Side-chain swaps in a minibinder against an antibiotic biosynthesis monooxygenase

The target was an antibiotic biosynthesis monooxygenase from Alphaproteobacteria, or possibly one domain of it: MIDETPSSGPILRMFQVRTKPGRAAELIGKFGVTSAKVVRGHPGNQGYFYGYGVGSNEDYVVFTSVWRDLEAVKARFGDAWRESFLPPGYEDLIEDCSIHHIDVGSGWHVDLARDI

The starting design was a helical minibinder of 94 residues: GLKEMIEFAKQNFPTRKQYQKIFQGLHRILKEAKKLSKKEAKEIKKAAKELVLILKKRLEESGKEKKWPLINEFIEEYLEALSDNDEAFNELIN

Co-folded model of the target and the binder:
């Protein structure tokens, strides 16, 4: 085991939304185009994923982007990186939203080698 | 409306949240303009372009381009879409 000082990253930038009734599919469509363009290919971005809530969460959707470190997040989102920045048009689909940043540097694991 | 946004931008340095609200309103106006006559839509797009040019000037004068990179990028996207580029315009408002 290598005992290194914990560093900032990878960072999950989690954008969590309760949409207006019946608007989740429309916002998911915008996640795949507009939100993806905001993050994909920018320095330090390692990917993104998004999806619907399940069960009683039909109007709940989440867009999560993955970043090498917090500096990459700050470089992309600027001084107000702690706040959401809504691309134009998102406001008409959203009842509530929040943004959270999670450092997963010590707790990260993904198994993609099996059928799931 | 659009005239009020132009007057505001001429007289003020918008905050980050005011930029966001202006782009929200502009998006709605342009989306509705798509359903008007060609002449009416052209006049709305012309006024919208005036607004975005003023917003660009205010952002440059405030020195916030790097501090608010998404606002800076939306300004450039809107300018492209409002410069006789139907493909960019349709992408912007869909």
């Amino acid at each position: 085991m290598i005992d290194e000082t914990p560093s900032s990253g990878p960072i999950l930038r989690m954008f969590q939304v309760r949409t207006k009734p019946g608007r989740a599919a429309e916002l998911i469509g915008k996640f795949g185009v507009t939100s993806a363009k905001v993050v994909r290919g920018h320095p330090g971005n390692q990917g993104y994923f998004y999806g619907y809530g399940v069960g009683s969460n039909e109007d709940y959707v989440v867009f999560t982007s993955v970043w090498r470190d917090l500096e990459a997040v700050k470089a992309r989102f600027g001084d107000a990186w702690r706040e959401s920045f809504l691309p134009p048009g998102y406001e008409d689909l959203i009842e509530d939203c929040s943004i959270h940043h999670i450092d997963v540097g010590s707790g990260w694991h993904v198994d993609l080698a099996r059928d799931i | 409306g659009l005239k009020e946004m132009i007057e505001f931008a001429k007289q003020n340095f918008p905050t980050r949240k005011q930029y966001q609200k202006i782009f929200q309103g502009l998006h709605r106006i342009l989306k509705e303009a798509k359903k008007l006559s060609k002449k009416e839509a052209k006049e709305i797009k012309k006024a919208a372009k005036e607004l975005v040019l003023i917003l660009k000037k205010r952002l440059e004068e405030s020195g916030k381009e790097k501090k608010w990179p998404l606002i800076n990028e939306f300004i450039e996207e809107y300018l492209e879409a409002l410069s006789d580029n139907d493909e960019a315009f349709n992408e912007l408002i869909n």

All structures and outcomes here were computed, and none was checked by experiment.

The binder sat mainly on its second and fourth helices, against the target's Gly78–Gly89 loop and the helices nearby. From the second helix, Arg16 formed a salt bridge with target Glu83, Gln20 lay against target Phe85, and Phe23 and His27 met target Pro88. Gln24 and Arg28 reached target Glu91 and Asp92, respectively. From the fourth helix, Pro69, Leu70, Ile71, Phe74 and Tyr78 covered a nonpolar patch that included target Val38, Phe77, Phe85 and Pro88, while Glu73 and Glu77 paired with target Arg76 and Lys37. Each mutant was made from, and compared with, the best design up to that point, called the working design.

1. L70H lowered computed binding. Binder Leu70 had nestled among target Val38, Phe77 and Phe85; histidine kept the aromatic neighbors but lost Val38. The salt bridge from binder Glu77 to target Lys37 also went. A flat, polar ring was probably a poorer match for this greasy spot.

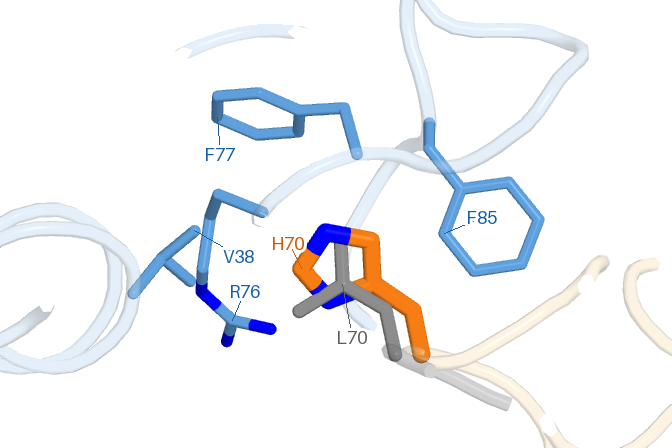
L70H near target Val38, Arg76, Phe77 and Phe85, with the old side chain in gray, the new one in orange and target residues in blue. In every panel, a dashed line is a polar contact in that particular model; some don't hold up in repeat predictions, and the text doesn't count them.

2. R16F with E60K was strongly favored by the calculation and became the working design. Phe16 gave up arginine's salt bridge but spread across target Ala80, Glu83, Ser84 and Phe85, and binder Gln20 gained a hydrogen bond to the backbone of target Leu86. Position 60 had no lasting target contact as either residue. The ring's broader coverage of the loop was the likelier cause, though the swaps were not tested separately.

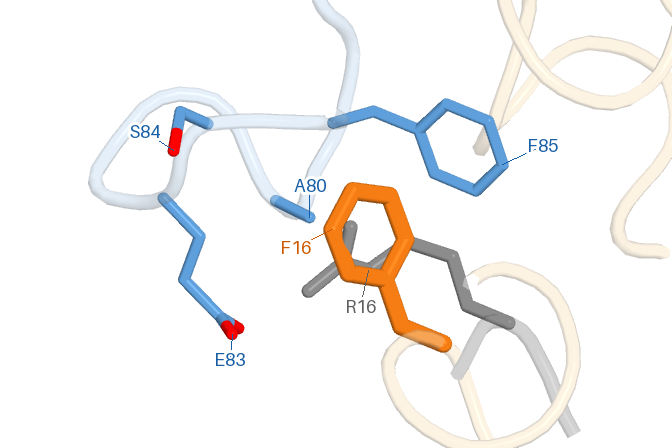
R16F beside target Ala80, Glu83, Ser84 and Phe85.

3. K67R with F74W was expected to reduce affinity. Arg67 kept the backbone hydrogen bond to target Asp79 and added a salt bridge to it, while Trp74 touched target Phe85, Pro87 and Pro88 as phenylalanine had. Binder Phe23, however, came away from Pro88. The larger ring may have disturbed its neighbors, but either swap could have been responsible.

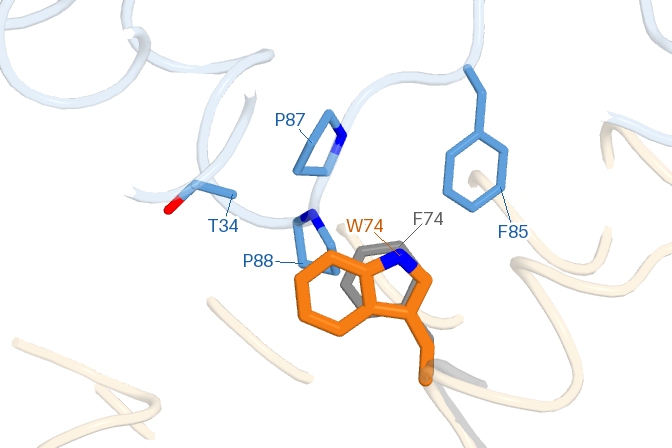
F74W with target Thr34, Phe85, Pro87 and Pro88.

4. With H27I and L70M, computed binding went down sharply. Ile27 only grazed target Pro88 and Gly89, where histidine had rested. Met70 kept target Val38 but traded Phe77 for Arg76 and Phe85. Binder Phe16 and Gln20 both lost target Phe85, and new hydrogen bonds to the loop backbone apparently did not compensate.

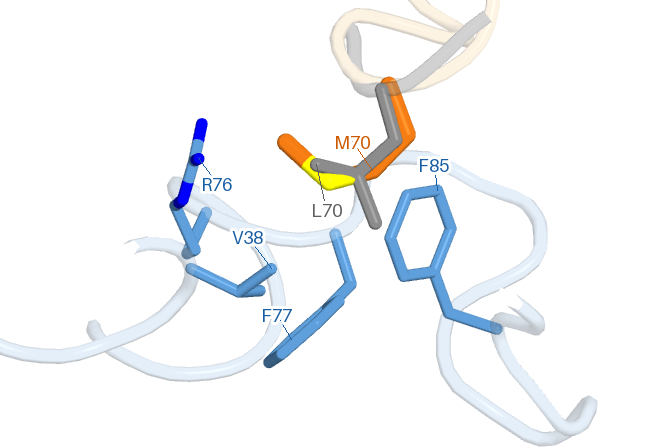
L70M among target Val38, Arg76, Phe77 and Phe85.

5. L70F was heavily disfavored by the calculation. The new ring met target Phe77 and Phe85 but not Val38, and binder Pro69 lifted off target Phe77 and Gly78. Being nonpolar was evidently not enough at position 70, where the extra bulk may have displaced the start of the helix.

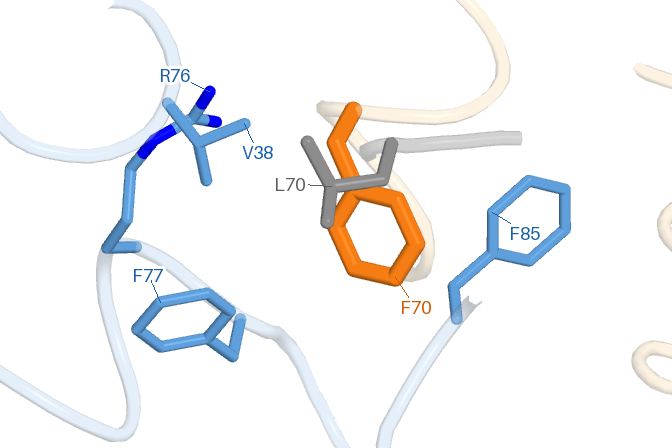
L70F and target Val38, Arg76, Phe77 and Phe85.

6. F23W left computed binding about level. Trp23 held on to target Pro88, reached Phe85 and hydrogen-bonded to the Leu86 backbone, while binder Ile71 lost target Phe85. There seemed to be room for a larger ring but no net benefit, and Phe23 stayed.

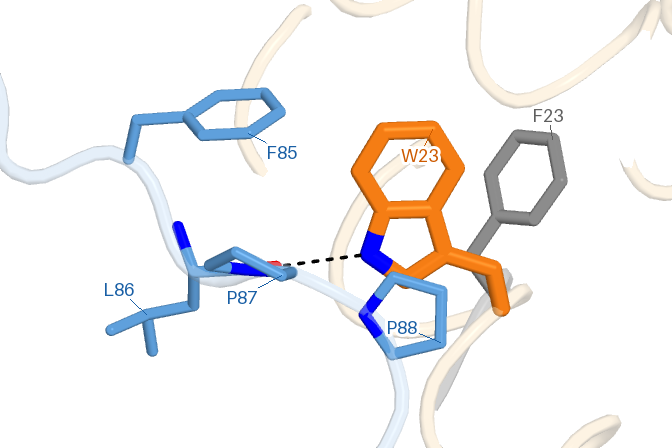
F23W along target Phe85, Leu86, Pro87 and Pro88.

7. E73D made little difference to predicted affinity and was not kept. The shorter aspartate still formed the salt bridge with target Arg76, so the length of the acid appeared to matter little.

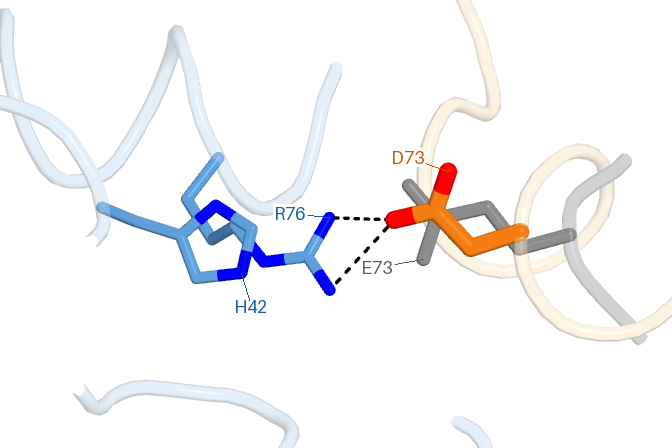
E73D near target His42 and Arg76.

8. F16V with I71F was expected to reduce affinity greatly. Of the target residues that Phe16 had covered, the small valine reached only Ala80. Phe71 touched target Phe85 as isoleucine had, but binder Gln20 lost that ring and binder Pro69 left target Phe77 and Gly78. Lost coverage at 16 and crowding at 71 were both plausible causes.

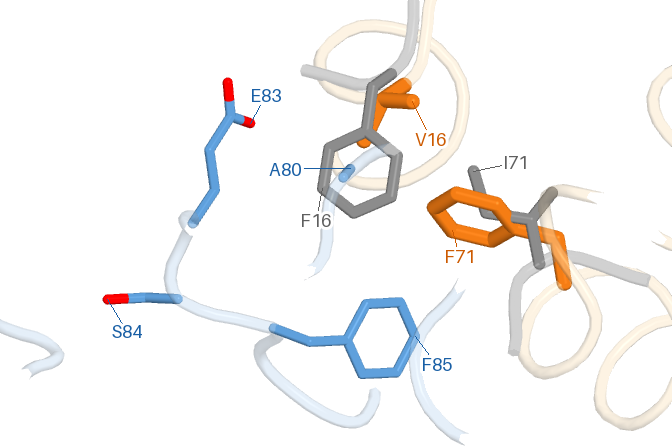
F16V and I71F with target Ala80, Glu83, Ser84 and Phe85.

9. Computed binding fell with I71L. Leucine still met target Phe85, and the only contact lost was between binder Phe23 and target Pro88. The contacts explained little here, although isoleucine's branching may have fitted better between the binder's helices.

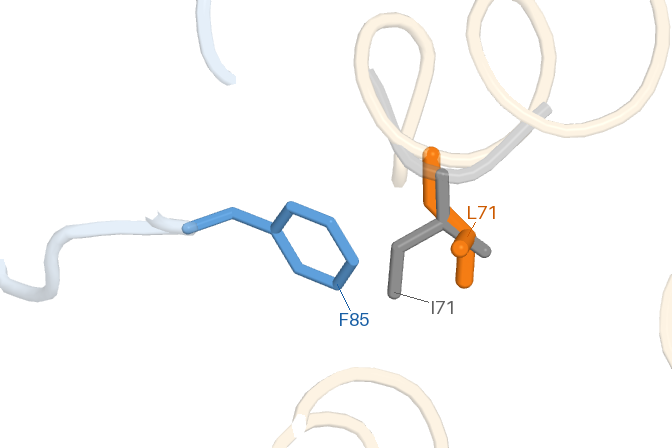
I71L next to target Phe85.

10. The calculation disfavored L70I by a wide margin. Ile70 touched target Arg76, Phe77 and Phe85 but missed Val38. Binder Gln20 and Ile71 lost target Phe85, and binder Phe23 lost target Pro88, despite new polar links to target Asp79. Since isoleucine and leucine are the same size, the result pointed to shape.

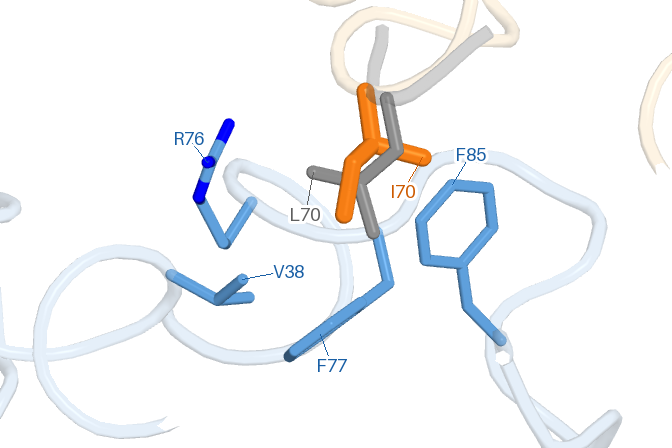
L70I among target Val38, Arg76, Phe77 and Phe85.

11. F23K was roughly neutral in the calculation, so Phe23 remained. Lysine left target Pro88, lay along Phe85, hydrogen-bonded to the Leu86 backbone and formed a salt bridge with target Glu91. Meanwhile binder Phe74 lost target Pro87 and Pro88. The polar gains may have just offset the lost packing.

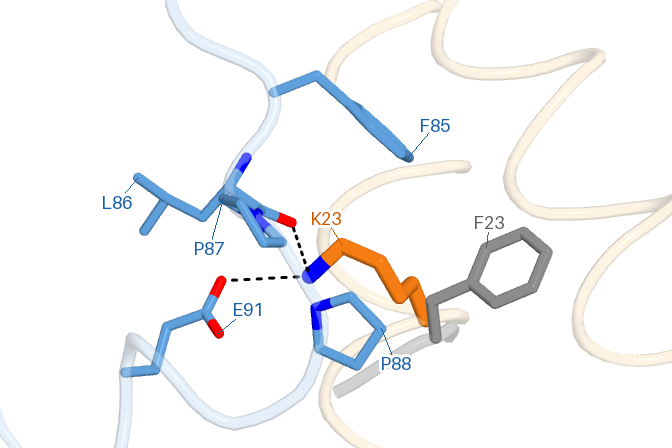
F23K with target Phe85, Leu86, Pro87, Pro88 and Glu91.

12. Q24D sent computed binding down. In the working design Gln24 had simply leaned on target Glu91. Aspartate added hydrogen bonds to the target backbone at Gly89, Tyr90 and Glu91, but brought a negative charge close to target Glu91 and Asp92. Repulsion probably outweighed the new bonds.

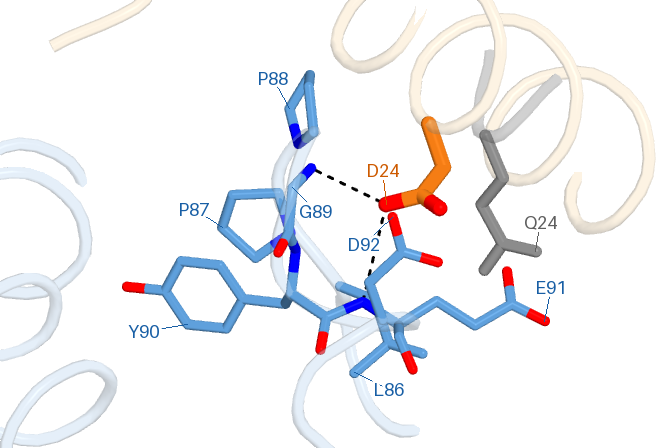
Q24D beside target Leu86 through Asp92.

13. Q24N was expected to enhance affinity and was carried forward. Asn24 exchanged the contact with target Glu91 for hydrogen bonds to the Gly89 backbone and to Asp92, and binder Lys21 gained a salt bridge with target Glu91. Asparagine has aspartate's reach without its charge, which suggested that a short, neutral amide suited this acidic corner.

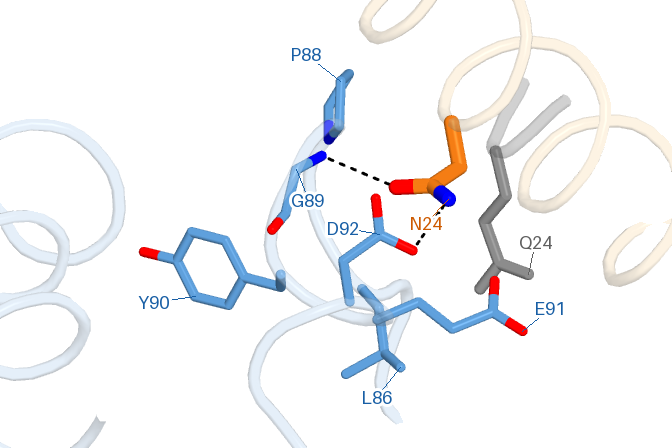
Q24N near target Leu86, Pro88, Gly89, Tyr90, Glu91 and Asp92.

14. For P69D with N94D, computed binding dropped steeply. Asp69 formed a salt bridge with target Arg76 but abandoned proline's seat on Phe77 and Gly78. The backbone hydrogen bond from binder Lys67 to target Asp79 broke, as did the bond from binder Asn24 to target Asp92. Position 94 hardly reached target Lys30 before or after, making the loss of proline the likelier cause, though it was not isolated.

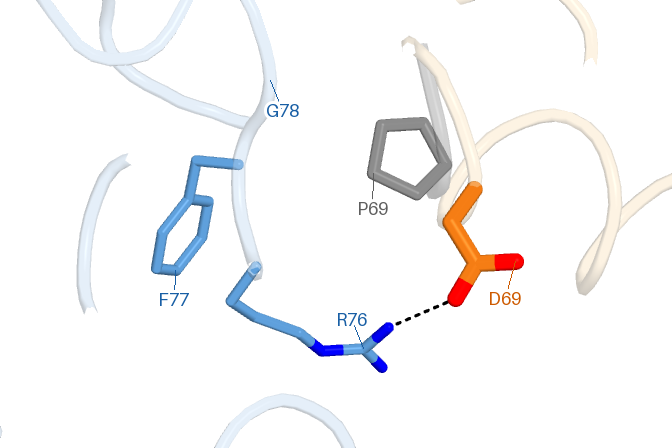
P69D with target Arg76, Phe77 and Gly78.

15. Q20V was disfavored by the calculation. Valine stayed against target Phe85 and Leu86 but could not make glutamine's hydrogen bond to the Leu86 backbone. Binder Phe23, Asn24 and Ile71 also lost their contacts with target Pro88, Asp92 and Phe85, respectively. The amide may have helped hold the helix in register with the loop.

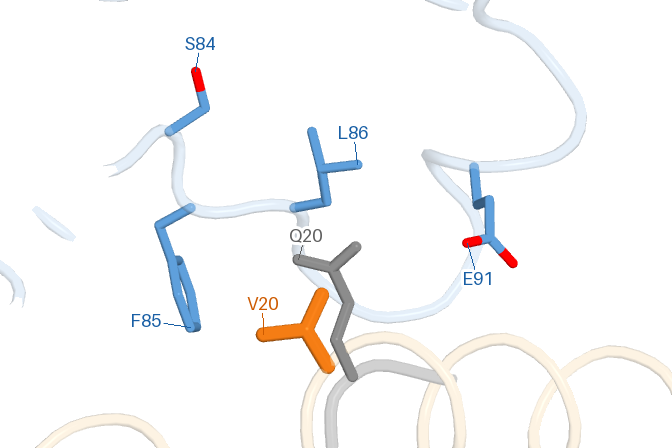
Q20V beside target Ser84, Phe85, Leu86 and Glu91.

16. With E73F, computed binding went up, and this mutant became the working design. Phe73 gave up the salt bridge to target Arg76 and settled against target Lys37 and Val38. Binder Leu70 gained target Arg76 and Phe85, and binder Lys31 paired with target Glu26. Covering the valine and the lysine's carbon chain was probably worth more than the ion pair that either acid had offered.

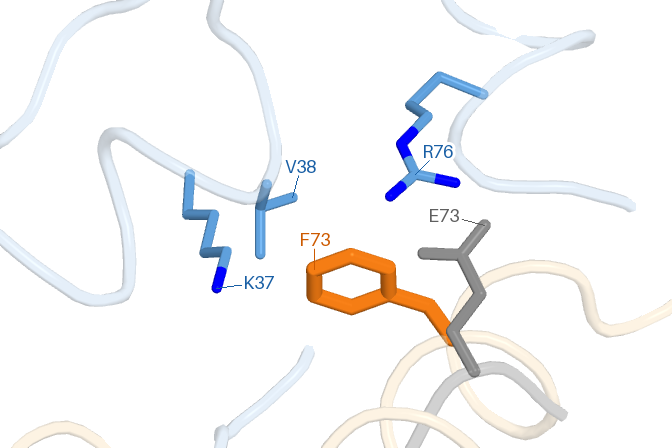
E73F with target Lys37, Val38 and Arg76.

17. P69E was expected to reduce affinity substantially. Glutamate kept target Phe77 and Gly78 and added Arg76, so lost contacts at this position did not explain the drop. As with Asp69, an acid had replaced a rigid, nonpolar ring. Proline may have been needed to shape the start of the helix, or a charge may have been unwelcome there.

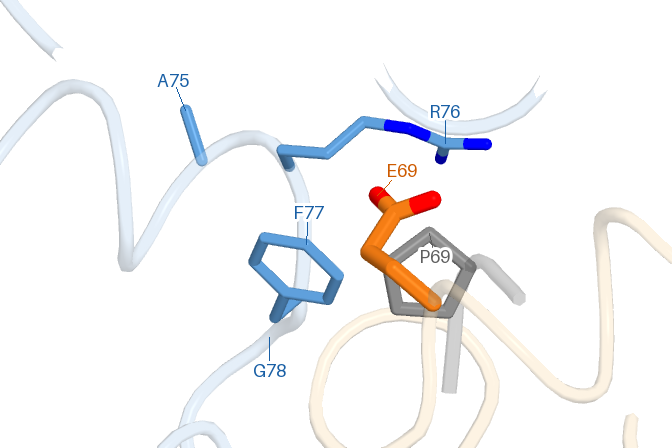
P69E near target Ala75, Arg76, Phe77 and Gly78.

18. F23T with L70Y brought a large fall in computed binding. Thr23 merely brushed target Phe85 and Pro88, whereas phenylalanine had sat against Pro88. Tyr70 kept target Val38, Phe77 and Phe85 and lost Arg76. Either swap could have done the damage, though the result matched the other rings tried at 70, and showed that reaching Val38 was no guarantee.

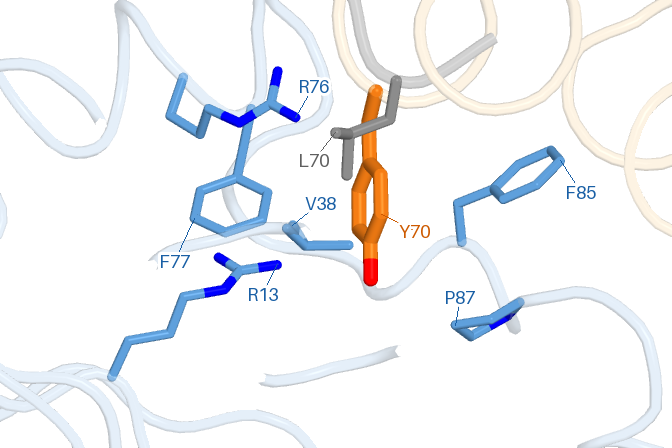
L70Y with target Arg13, Val38, Arg76, Phe77, Phe85 and Pro87.

19. E91R left predicted affinity essentially unchanged and was not adopted. Binder Glu91, on the fifth helix, had touched target Val33 and formed a salt bridge with target Lys37. Arginine kept Val33 but put a positive charge near that lysine. Tolerance of the reversal suggested that this ion pair contributed little.

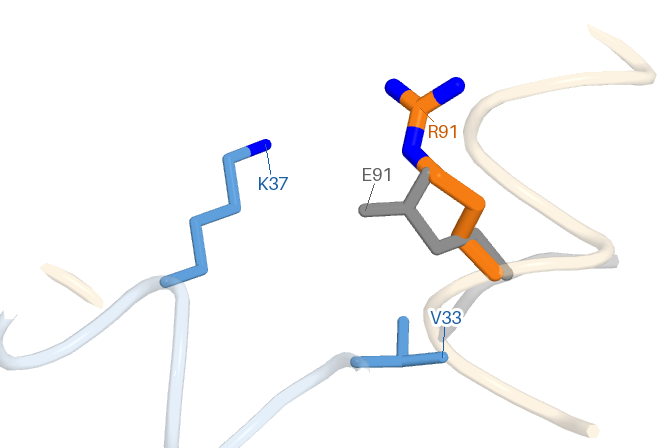
E91R beside target Val33 and Lys37.

The best design overall was mutant 16, carrying R16F, E60K, Q24N and E73F: GLKEMIEFAKQNFPTFKQYQKIFNGLHRILKEAKKLSKKEAKEIKKAAKELVLILKKRLKESGKEKKWPLINFFIEEYLEALSDNDEAFNELIN

Its interface was predicted with confidence, and its computed binding was far above that of the starting design.

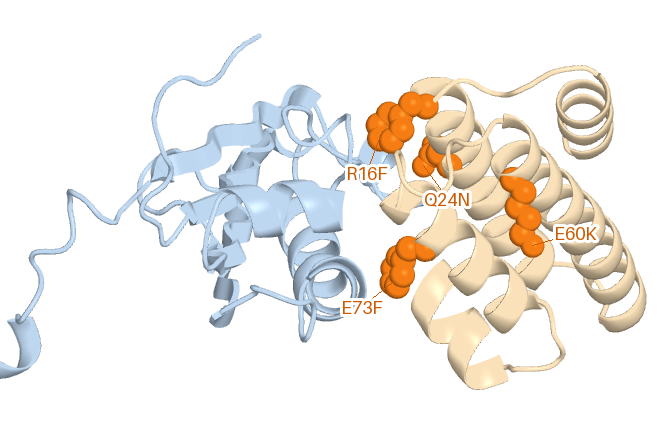
The whole final complex, with the target in pale blue, the binder in pale orange and the side chains that differ from the start as orange spheres.

The predictions favored a binder that covered the target's nonpolar patch at Val38, Phe77, Phe85, Pro87 and Pro88 with closely fitting side chains. Binder Pro69, Leu70 and Ile71 were the least forgiving positions: every mutant that changed one was disfavored, even when leucine and isoleucine were merely exchanged. Around them, the calculation preferred phenylalanine at 73, against target Lys37 and Val38, and supported phenylalanine at 16, against target Ala80 and Phe85, though only through paired swaps. Binder Phe74 and His27 were best left in place on similarly paired evidence.

Along the target loop, the predictions favored neutral amides: binder Gln20 for the Leu86 backbone, and binder Asn24 for Gly89 and Asp92. Binder position 23 accepted phenylalanine, tryptophan or lysine, and binder position 91 took either charge. The things to avoid were an acid facing target Glu91 and Asp92, an acid in place of binder Pro69, and a ring at binder position 70. Added salt bridges and hydrogen bonds did not improve predicted affinity when the packing around target Phe85 and Pro88 gave way.